The target is a DUF2188 domain-containing protein from Alphaproteobacteria.

Target sequence: MDGSPTKSRYYVVYDDGAWMIQCDGENSEPYMYRNDAFRDAVALAHLDGRNGRLADVIVQSEDDLFRPGWDSTRDSYPPPLVPEH

Starting nanobody binder, numbered sequentially: QVQLQESGGGLVQPGGSLRLSCAASGLIELILRGSWYRQAPGKERELVATTGPYADSIQYADSVKGRFTISRDNAKNTVSLQMNSLKPEDTAVYYCNLRALSSRKFYQYWGQGTQVTVSS

Every structure and binding effect described here is computed, not measured.

## Variant 1: Arg99 and Phe106

Q: Is the pairing of leucine in place of Arg99 and tyrosine in place of Phe106, in the binder's CDR3, predicted to be deleterious to binding?

A: Yes, deleterious. In the starting design, the initial reference, Phe106 lies against target Ile21, Asn27, Ser28 and Leu44, while Arg99 grazes target Glu29 and Tyr31. The variant cannot be placed reliably, so contacts do not explain the loss.

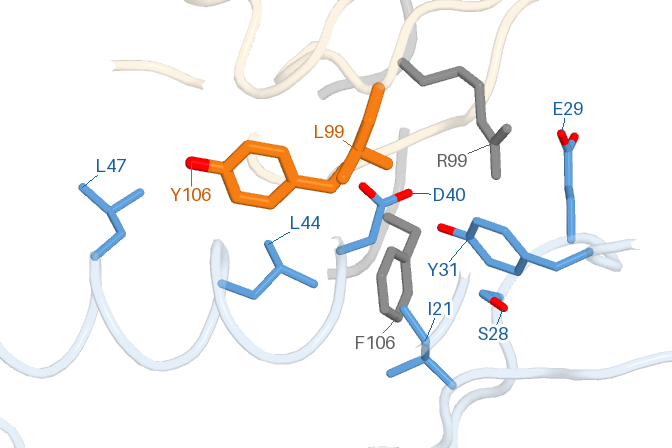
Leu99 and Tyr106 near target Ile21, Glu29 and Leu44, with old side chains gray, new ones orange and target residues blue. These views use one predicted model apiece and draw its polar contacts as dashes; the text counts only contacts that most of the models share.

## Variant 2: Leu32 and Pro53

Q: Is valine in place of Leu32, with arginine in place of Pro53, predicted to enhance affinity, reduce it or be neutral?

A: To reduce it. In the reference, Leu32 in CDR1 rests on target Asp40, and Pro53 in CDR2 on target Ala43. No dependable complex emerges, and neither substitution can be singled out.

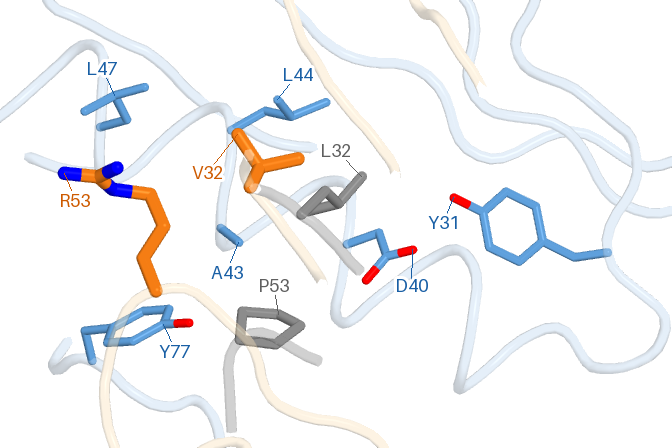
The substituted Val32 and Arg53 near target Asp40 and Ala43.

## Variant 3: Leu32

Q: Does arginine in place of Leu32 damage predicted binding?

A: It does; binding suffers. A positive charge might seem suited to target Asp40, which the leucine touches, but the variant's position is uncertain. The spot may lack room for a long, charged side chain.

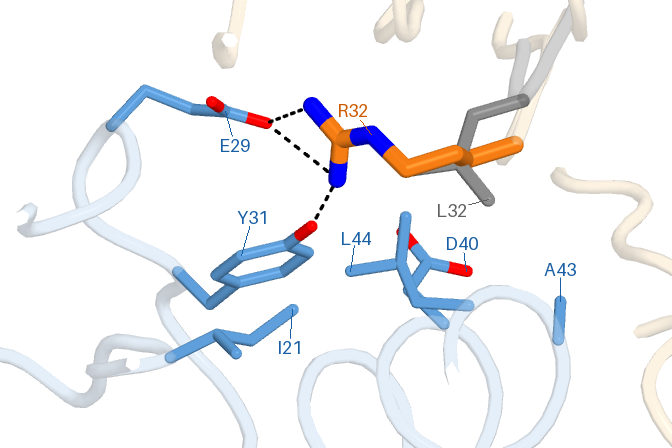
Arginine in place of Leu32, near target Tyr31, Asp40 and Leu44.

## Variant 4: Glu29 and Tyr54

Q: Does valine in place of binder Glu29, with glutamate in place of Tyr54, improve predicted binding?

A: No, it is a regression. Binder Glu29 only brushes target Leu47, but Tyr54 hydrogen-bonds to the backbone of target Arg39 and Ala43 and nestles against Arg39, Tyr77, Pro78 and Pro79. Losing that ring is a plausible cause, though it is not isolated and the variant has no trustworthy pose.

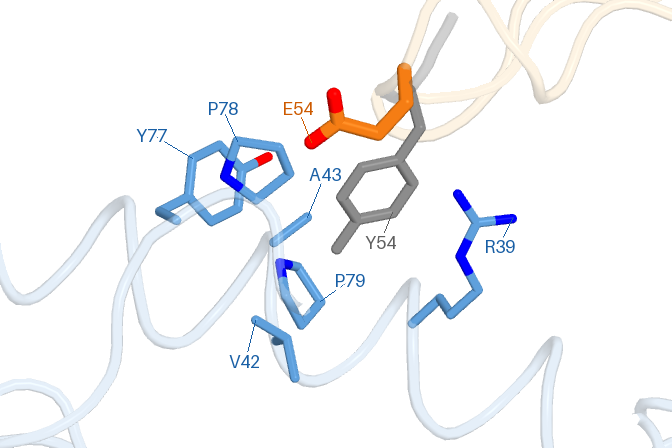
Glutamate in place of Tyr54, overlaid on the reference pose near target Arg39, Tyr77 and Pro78.

## Variant 5: Ser57 and Phe106

Q: What is the predicted binding outcome of proline in place of Ser57 and tyrosine in place of Phe106?

A: A reduction. Ser57 hardly reaches target Arg39 in the reference, and the variant finds no reliable placement. Proline could distort CDR2, or the added hydroxyl at 106, shared with variant 1, could suit its partly nonpolar site poorly.

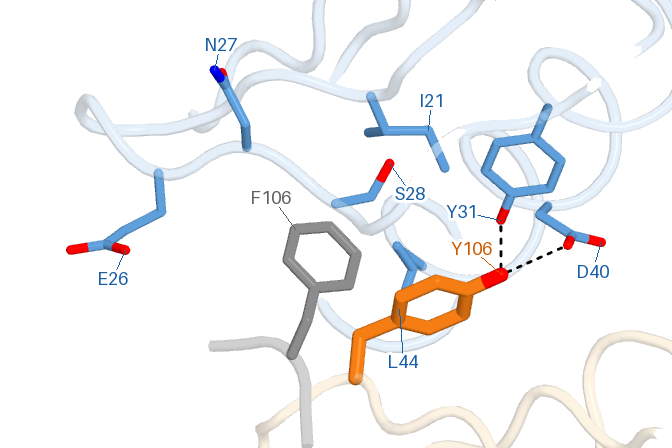
Tyrosine in place of Phe106, near target Ile21, Ser28 and Leu44.

## Variant 6: Leu32 and Arg33

Q: Is proline in place of Leu32, with phenylalanine in place of Arg33, expected to be deleterious to binding?

A: Yes, deleterious. Both original residues meet target Asp40, Arg33 through a salt bridge that phenylalanine cannot form. Proline may also bend CDR1, but without a credible complex the cause stays open.

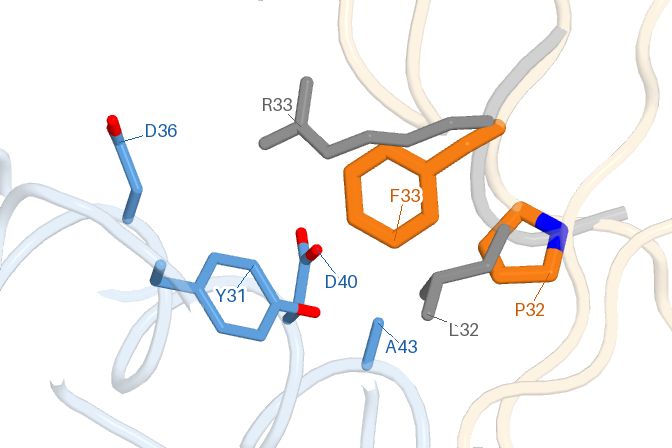
The substituted Pro32 and Phe33, overlaid on the reference pose near target Asp36 and Asp40.

## Variant 7: Pro53 and Gln108

Q: How is valine in place of Pro53, with asparagine in place of Gln108, categorised for predicted affinity?

A: Strongly affinity-enhancing, and both substitutions enter the reference. Val53 touches target Ala43 as proline does, while Asn108 gives up glutamine's steady contact with target Glu29. Elsewhere, binder Arg104 gains target Cys23, and binder Arg33 loses its salt bridge. These changes do not readily explain so large a gain, and neither substitution can take sole credit.

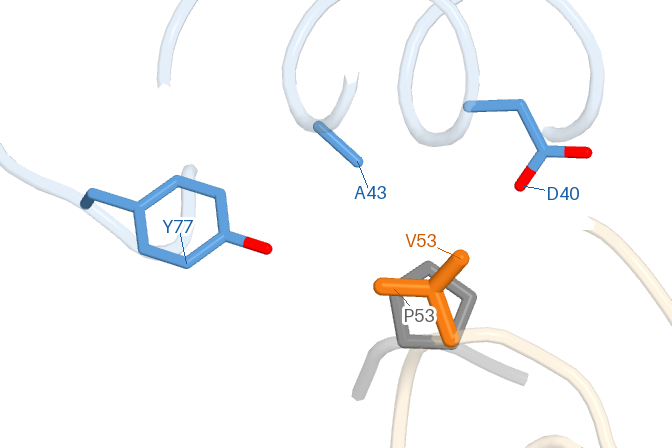
Valine in place of Pro53, near target Asp40, Ala43 and Tyr77.

## Variant 8: Leu30

Q: Does tyrosine in place of Leu30 damage modelled binding?

A: It does; binding suffers. Leu30 in CDR1 covers target Ala43 and Leu44. Tyrosine reaches along that helix to Leu47 and hydrogen-bonds to target Asp48, Asn51 and Arg53. Binder Tyr54, however, loses its hold on target Arg39 and Pro78, which may outweigh the new bonds.

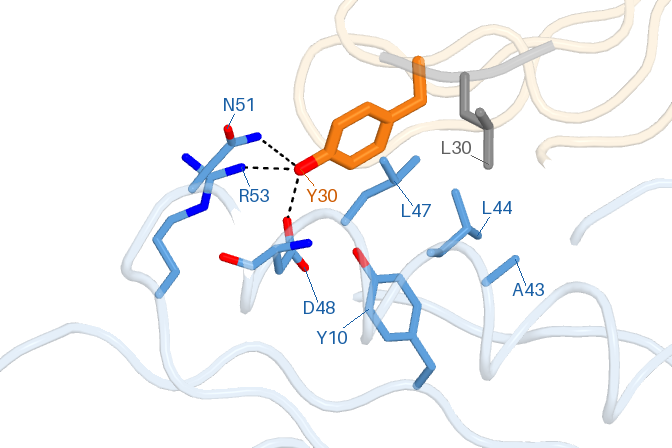
Tyrosine in place of Leu30, near target Leu47, Asp48, Asn51 and Arg53.

## Variant 9: Arg104

Q: Does asparagine in place of Arg104 represent an improvement in predicted binding?

A: No, a regression. Arg104 in CDR3 hydrogen-bonds to target Ser8 and Tyr10, touches Cys23 and forms salt bridges with Asp24 and Asp48. Asparagine merely skims target Glu26, probably lacking the reach and charge for that network.

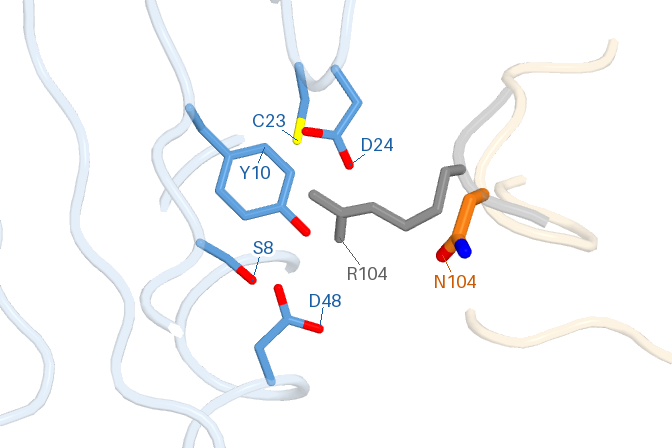
Asparagine in place of Arg104, near target Ser8, Tyr10, Asp24 and Asp48.

## Variant 10: Leu101

Q: What is the computed binding outcome of phenylalanine in place of Leu101?

A: An improvement, and this variant becomes the reference. The CDR3 ring keeps leucine's contact with target Leu44 and adds Tyr10 and Cys23, apparently filling a nonpolar patch more completely. The salt bridge from binder Arg33 to target Asp40 also returns.

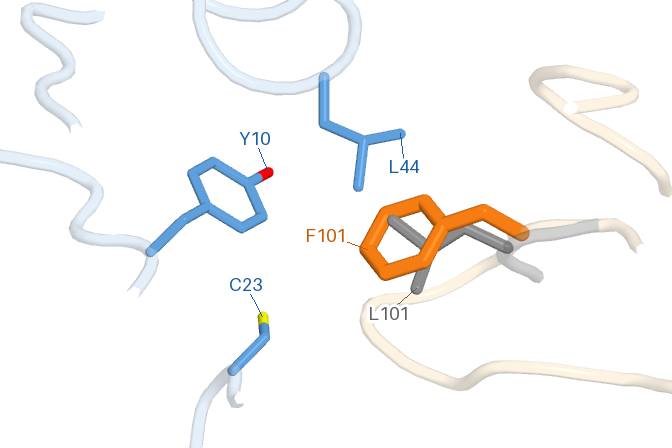
Phenylalanine in place of Leu101, near target Tyr10, Cys23 and Leu44.

## Variant 11: Asp56 and Phe106

Q: Is glutamate in place of Asp56, with leucine in place of Phe106, predicted to be deleterious to binding?

A: Yes, severely. Glu56 preserves the salt bridge to target Arg39 and the contact with Leu81. Leu106 retains target Ile21, Ser28 and Leu44 but loses Cys23, Glu26 and Asn27, and binder Phe101 lets go of target Tyr10 and Cys23. This points toward position 106, though the pair alone cannot establish it.

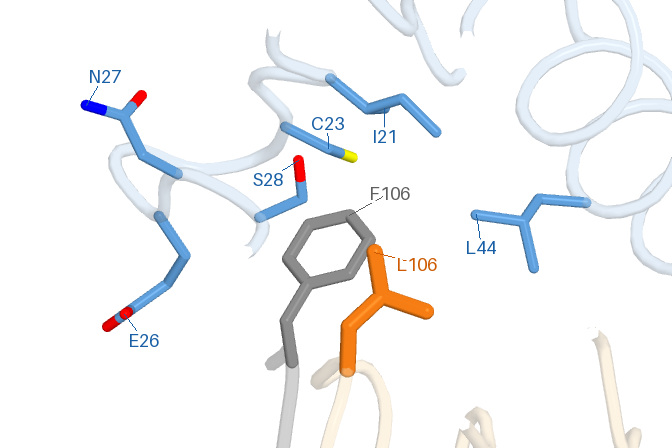
Leucine in place of Phe106, near target Cys23, Glu26 and Asn27.

## Variant 12: Leu30

Q: Is phenylalanine in place of Leu30 modelled as affinity-enhancing, affinity-reducing or affinity-neutral?

A: Affinity-neutral, so Leu30 stays. The ring keeps target Ala43 and Leu44 and adds Leu47 without evident benefit. Since a ring fits, tyrosine's earlier setback may stem from its hydroxyl.

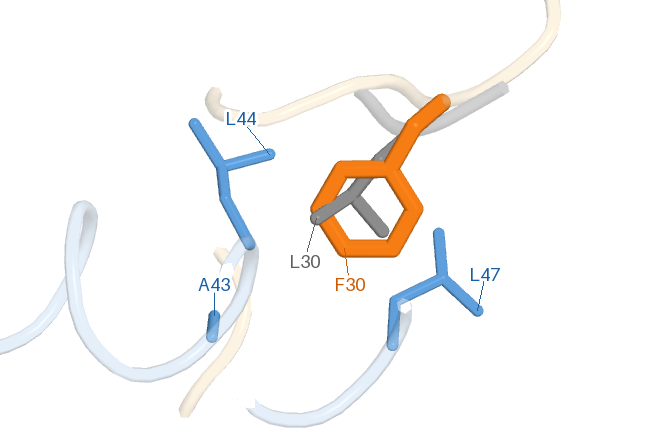
Phenylalanine in place of Leu30, near target Ala43, Leu44 and Leu47.

## Variant 13: Arg99 and Phe106

Q: Does phenylalanine in place of Arg99, with histidine in place of Phe106, damage predicted binding?

A: It does; binding suffers greatly. Position 99 leaves target Glu29 for Ile21, Ser28 and Leu44, a surface Phe106 covers in the reference, while the more polar His106 holds only target Cys23 and Leu44. The binder shifts and its CDR1 contacts rearrange, suggesting that the pair disturbs the overall fit.

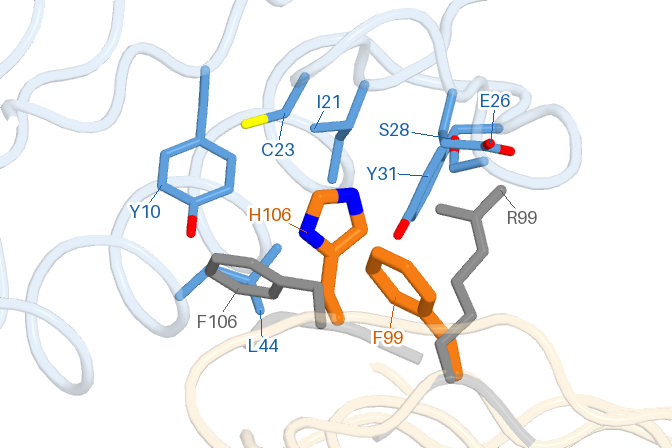
The substituted Phe99 and His106 near target Ile21, Cys23 and Leu44, with the reference binder overlaid on the new pose.

## Variant 14: Arg33

Q: Does proline in place of Arg33 improve computed binding?

A: No, it is a large regression. Proline still touches target Asp40 but forms no salt bridge, and binder Arg104 slips off target Cys23. Variant 7 fares well without that bridge, so proline's constraint on the backbone may contribute too.

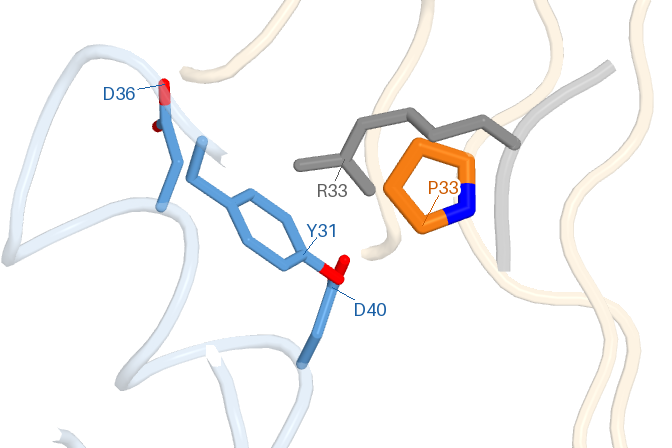
Proline in place of Arg33, near target Tyr31, Asp36 and Asp40.

## Variant 15: Tyr54

Q: What is the expected binding outcome of threonine in place of Tyr54?

A: A reduction. Threonine keeps target Tyr77 and Pro78 but loses Arg39, Pro79 and the backbone hydrogen bonds, presumably because it is too short. Binder Phe101 and Arg104 also shed contacts, and a new salt bridge from binder Arg33 to target Asp36 does not appear to compensate.

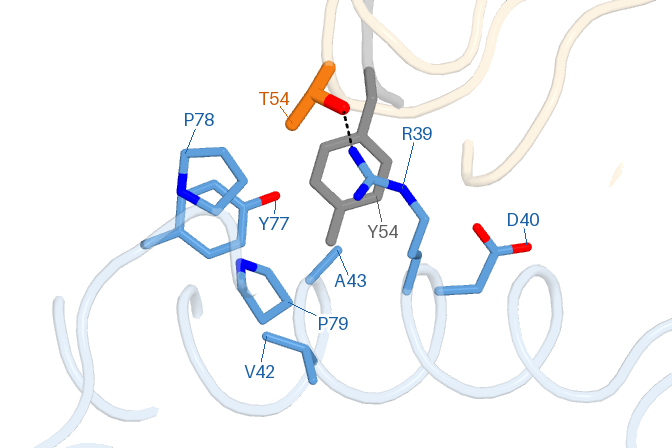
Threonine in place of Tyr54, near target Arg39, Tyr77, Pro78 and Pro79.

## Variant 16: Phe106

Q: Is leucine in place of Phe106, on its own, deleterious to predicted binding?

A: Yes, highly deleterious. Leucine again misses target Cys23, Glu26 and Asn27, and binder Phe101 and Arg104 lose target Cys23 as well. This substitution is enough to account for variant 11. The site seems to need a broad, flat ring, beyond simple hydrophobicity.

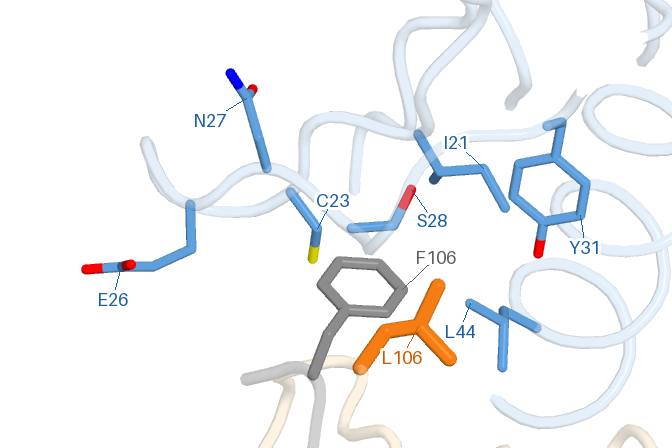
Leucine in place of Phe106, near target Ile21, Cys23 and Leu44.

## Variant 17: Arg104 and Lys105

Q: How is isoleucine in place of Arg104, with histidine in place of Lys105, categorised for predicted affinity?

A: Affinity-reducing. His105 meets target Glu26 as lysine does. Ile104 lies against target Asp24 and Glu26 without arginine's hydrogen bonds or salt bridges, and binder Arg33 loses its bridge too. Removing positive charge beside this acidic surface is a likely cost of the pair.

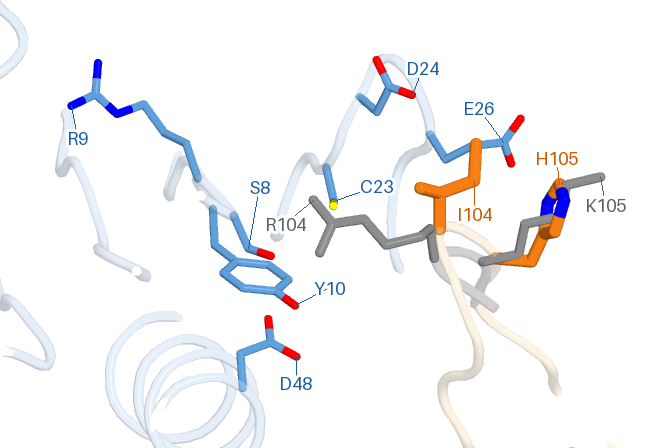
The substituted Ile104 and His105 near target Asp24, Glu26 and Asp48.

## Variant 18: Asp56

Q: Does tyrosine in place of Asp56 damage modelled binding?

A: It doesn't; binding is stable, and the reference keeps Asp56. Tyrosine trades the salt bridge with target Arg39 for a hydrogen bond and packing, while still touching target Leu81. The exchange appears roughly even.

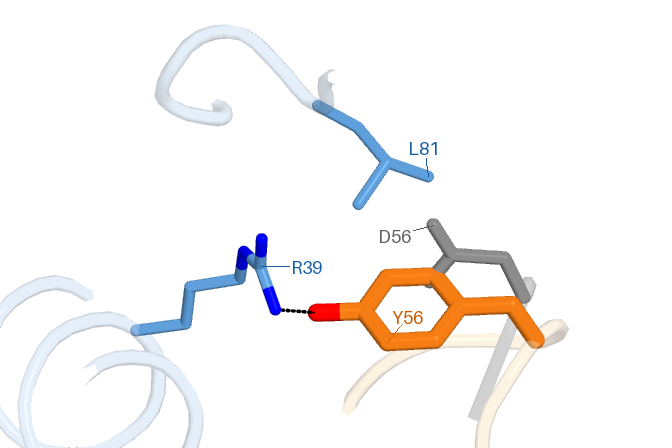
Tyrosine in place of Asp56, near target Arg39 and Leu81.

## Variant 19: Arg104

Q: Does glycine in place of Arg104 represent an improvement in predicted binding?

A: No, a regression. Glycine makes only glancing contact with target Cys23 and Glu26, and the links to target Ser8, Tyr10, Asp24 and Asp48 disappear. As with asparagine and isoleucine, the missing length and charge probably matter.

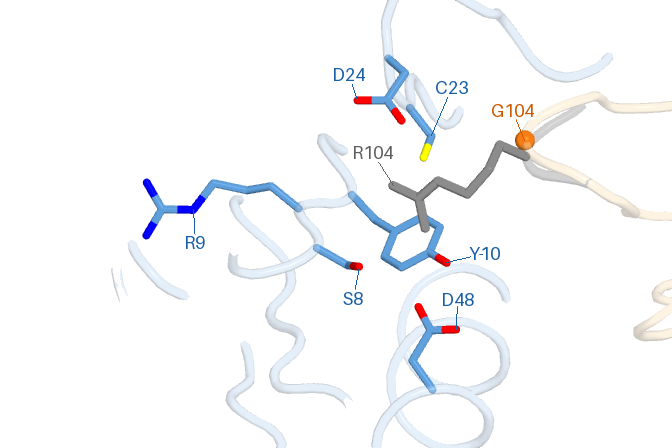
Glycine in place of Arg104, near target Ser8, Tyr10, Asp24 and Asp48.

## What the predictions favor

The best design is variant 10, with valine in place of Pro53, phenylalanine in place of Leu101 and asparagine in place of Gln108. Its interface is confidently modelled, and its predicted binding is far better than the starting design's.

Final sequence: QVQLQESGGGLVQPGGSLRLSCAASGLIELILRGSWYRQAPGKERELVATTGVYADSIQYADSVKGRFTISRDNAKNTVSLQMNSLKPEDTAVYYCNLRAFSSRKFYNYWGQGTQVTVSS

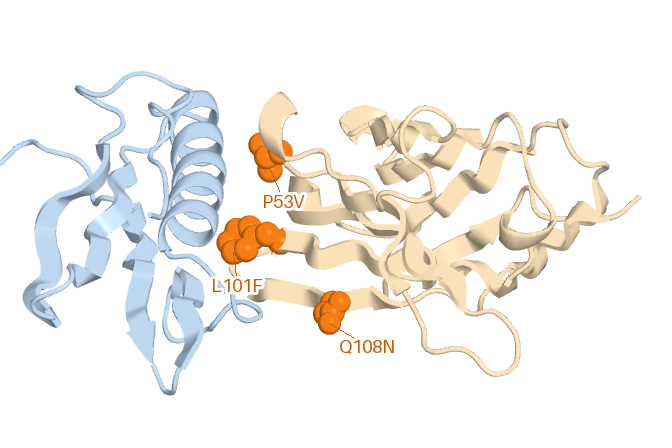
The final complex, with the target pale blue, the binder pale orange and side chains that differ from the start as orange spheres.

In CDR3, the predictions favor phenylalanines at 101 and 106, covering the target surface around Tyr10, Ile21, Cys23 and Leu44, and arginine at 104, reaching target Asp24 and Asp48. In CDR2, they favor tyrosine at 54, spanning target Arg39 and the stretch from Tyr77 to Pro79. Valine at 53 is supported only together with asparagine at 108. In CDR1, they favor keeping Leu32 and Arg33 against target Asp40.

Binder position 30 accepts leucine or phenylalanine, and 56 accepts aspartate or tyrosine. The predictions weigh most heavily against leucine at 106, proline at 33 and the pairing of Phe99 with His106. They also disfavor shorter, uncharged residues at 104, threonine at 54, arginine at 32 and tyrosine at 30, despite its added hydrogen bonds.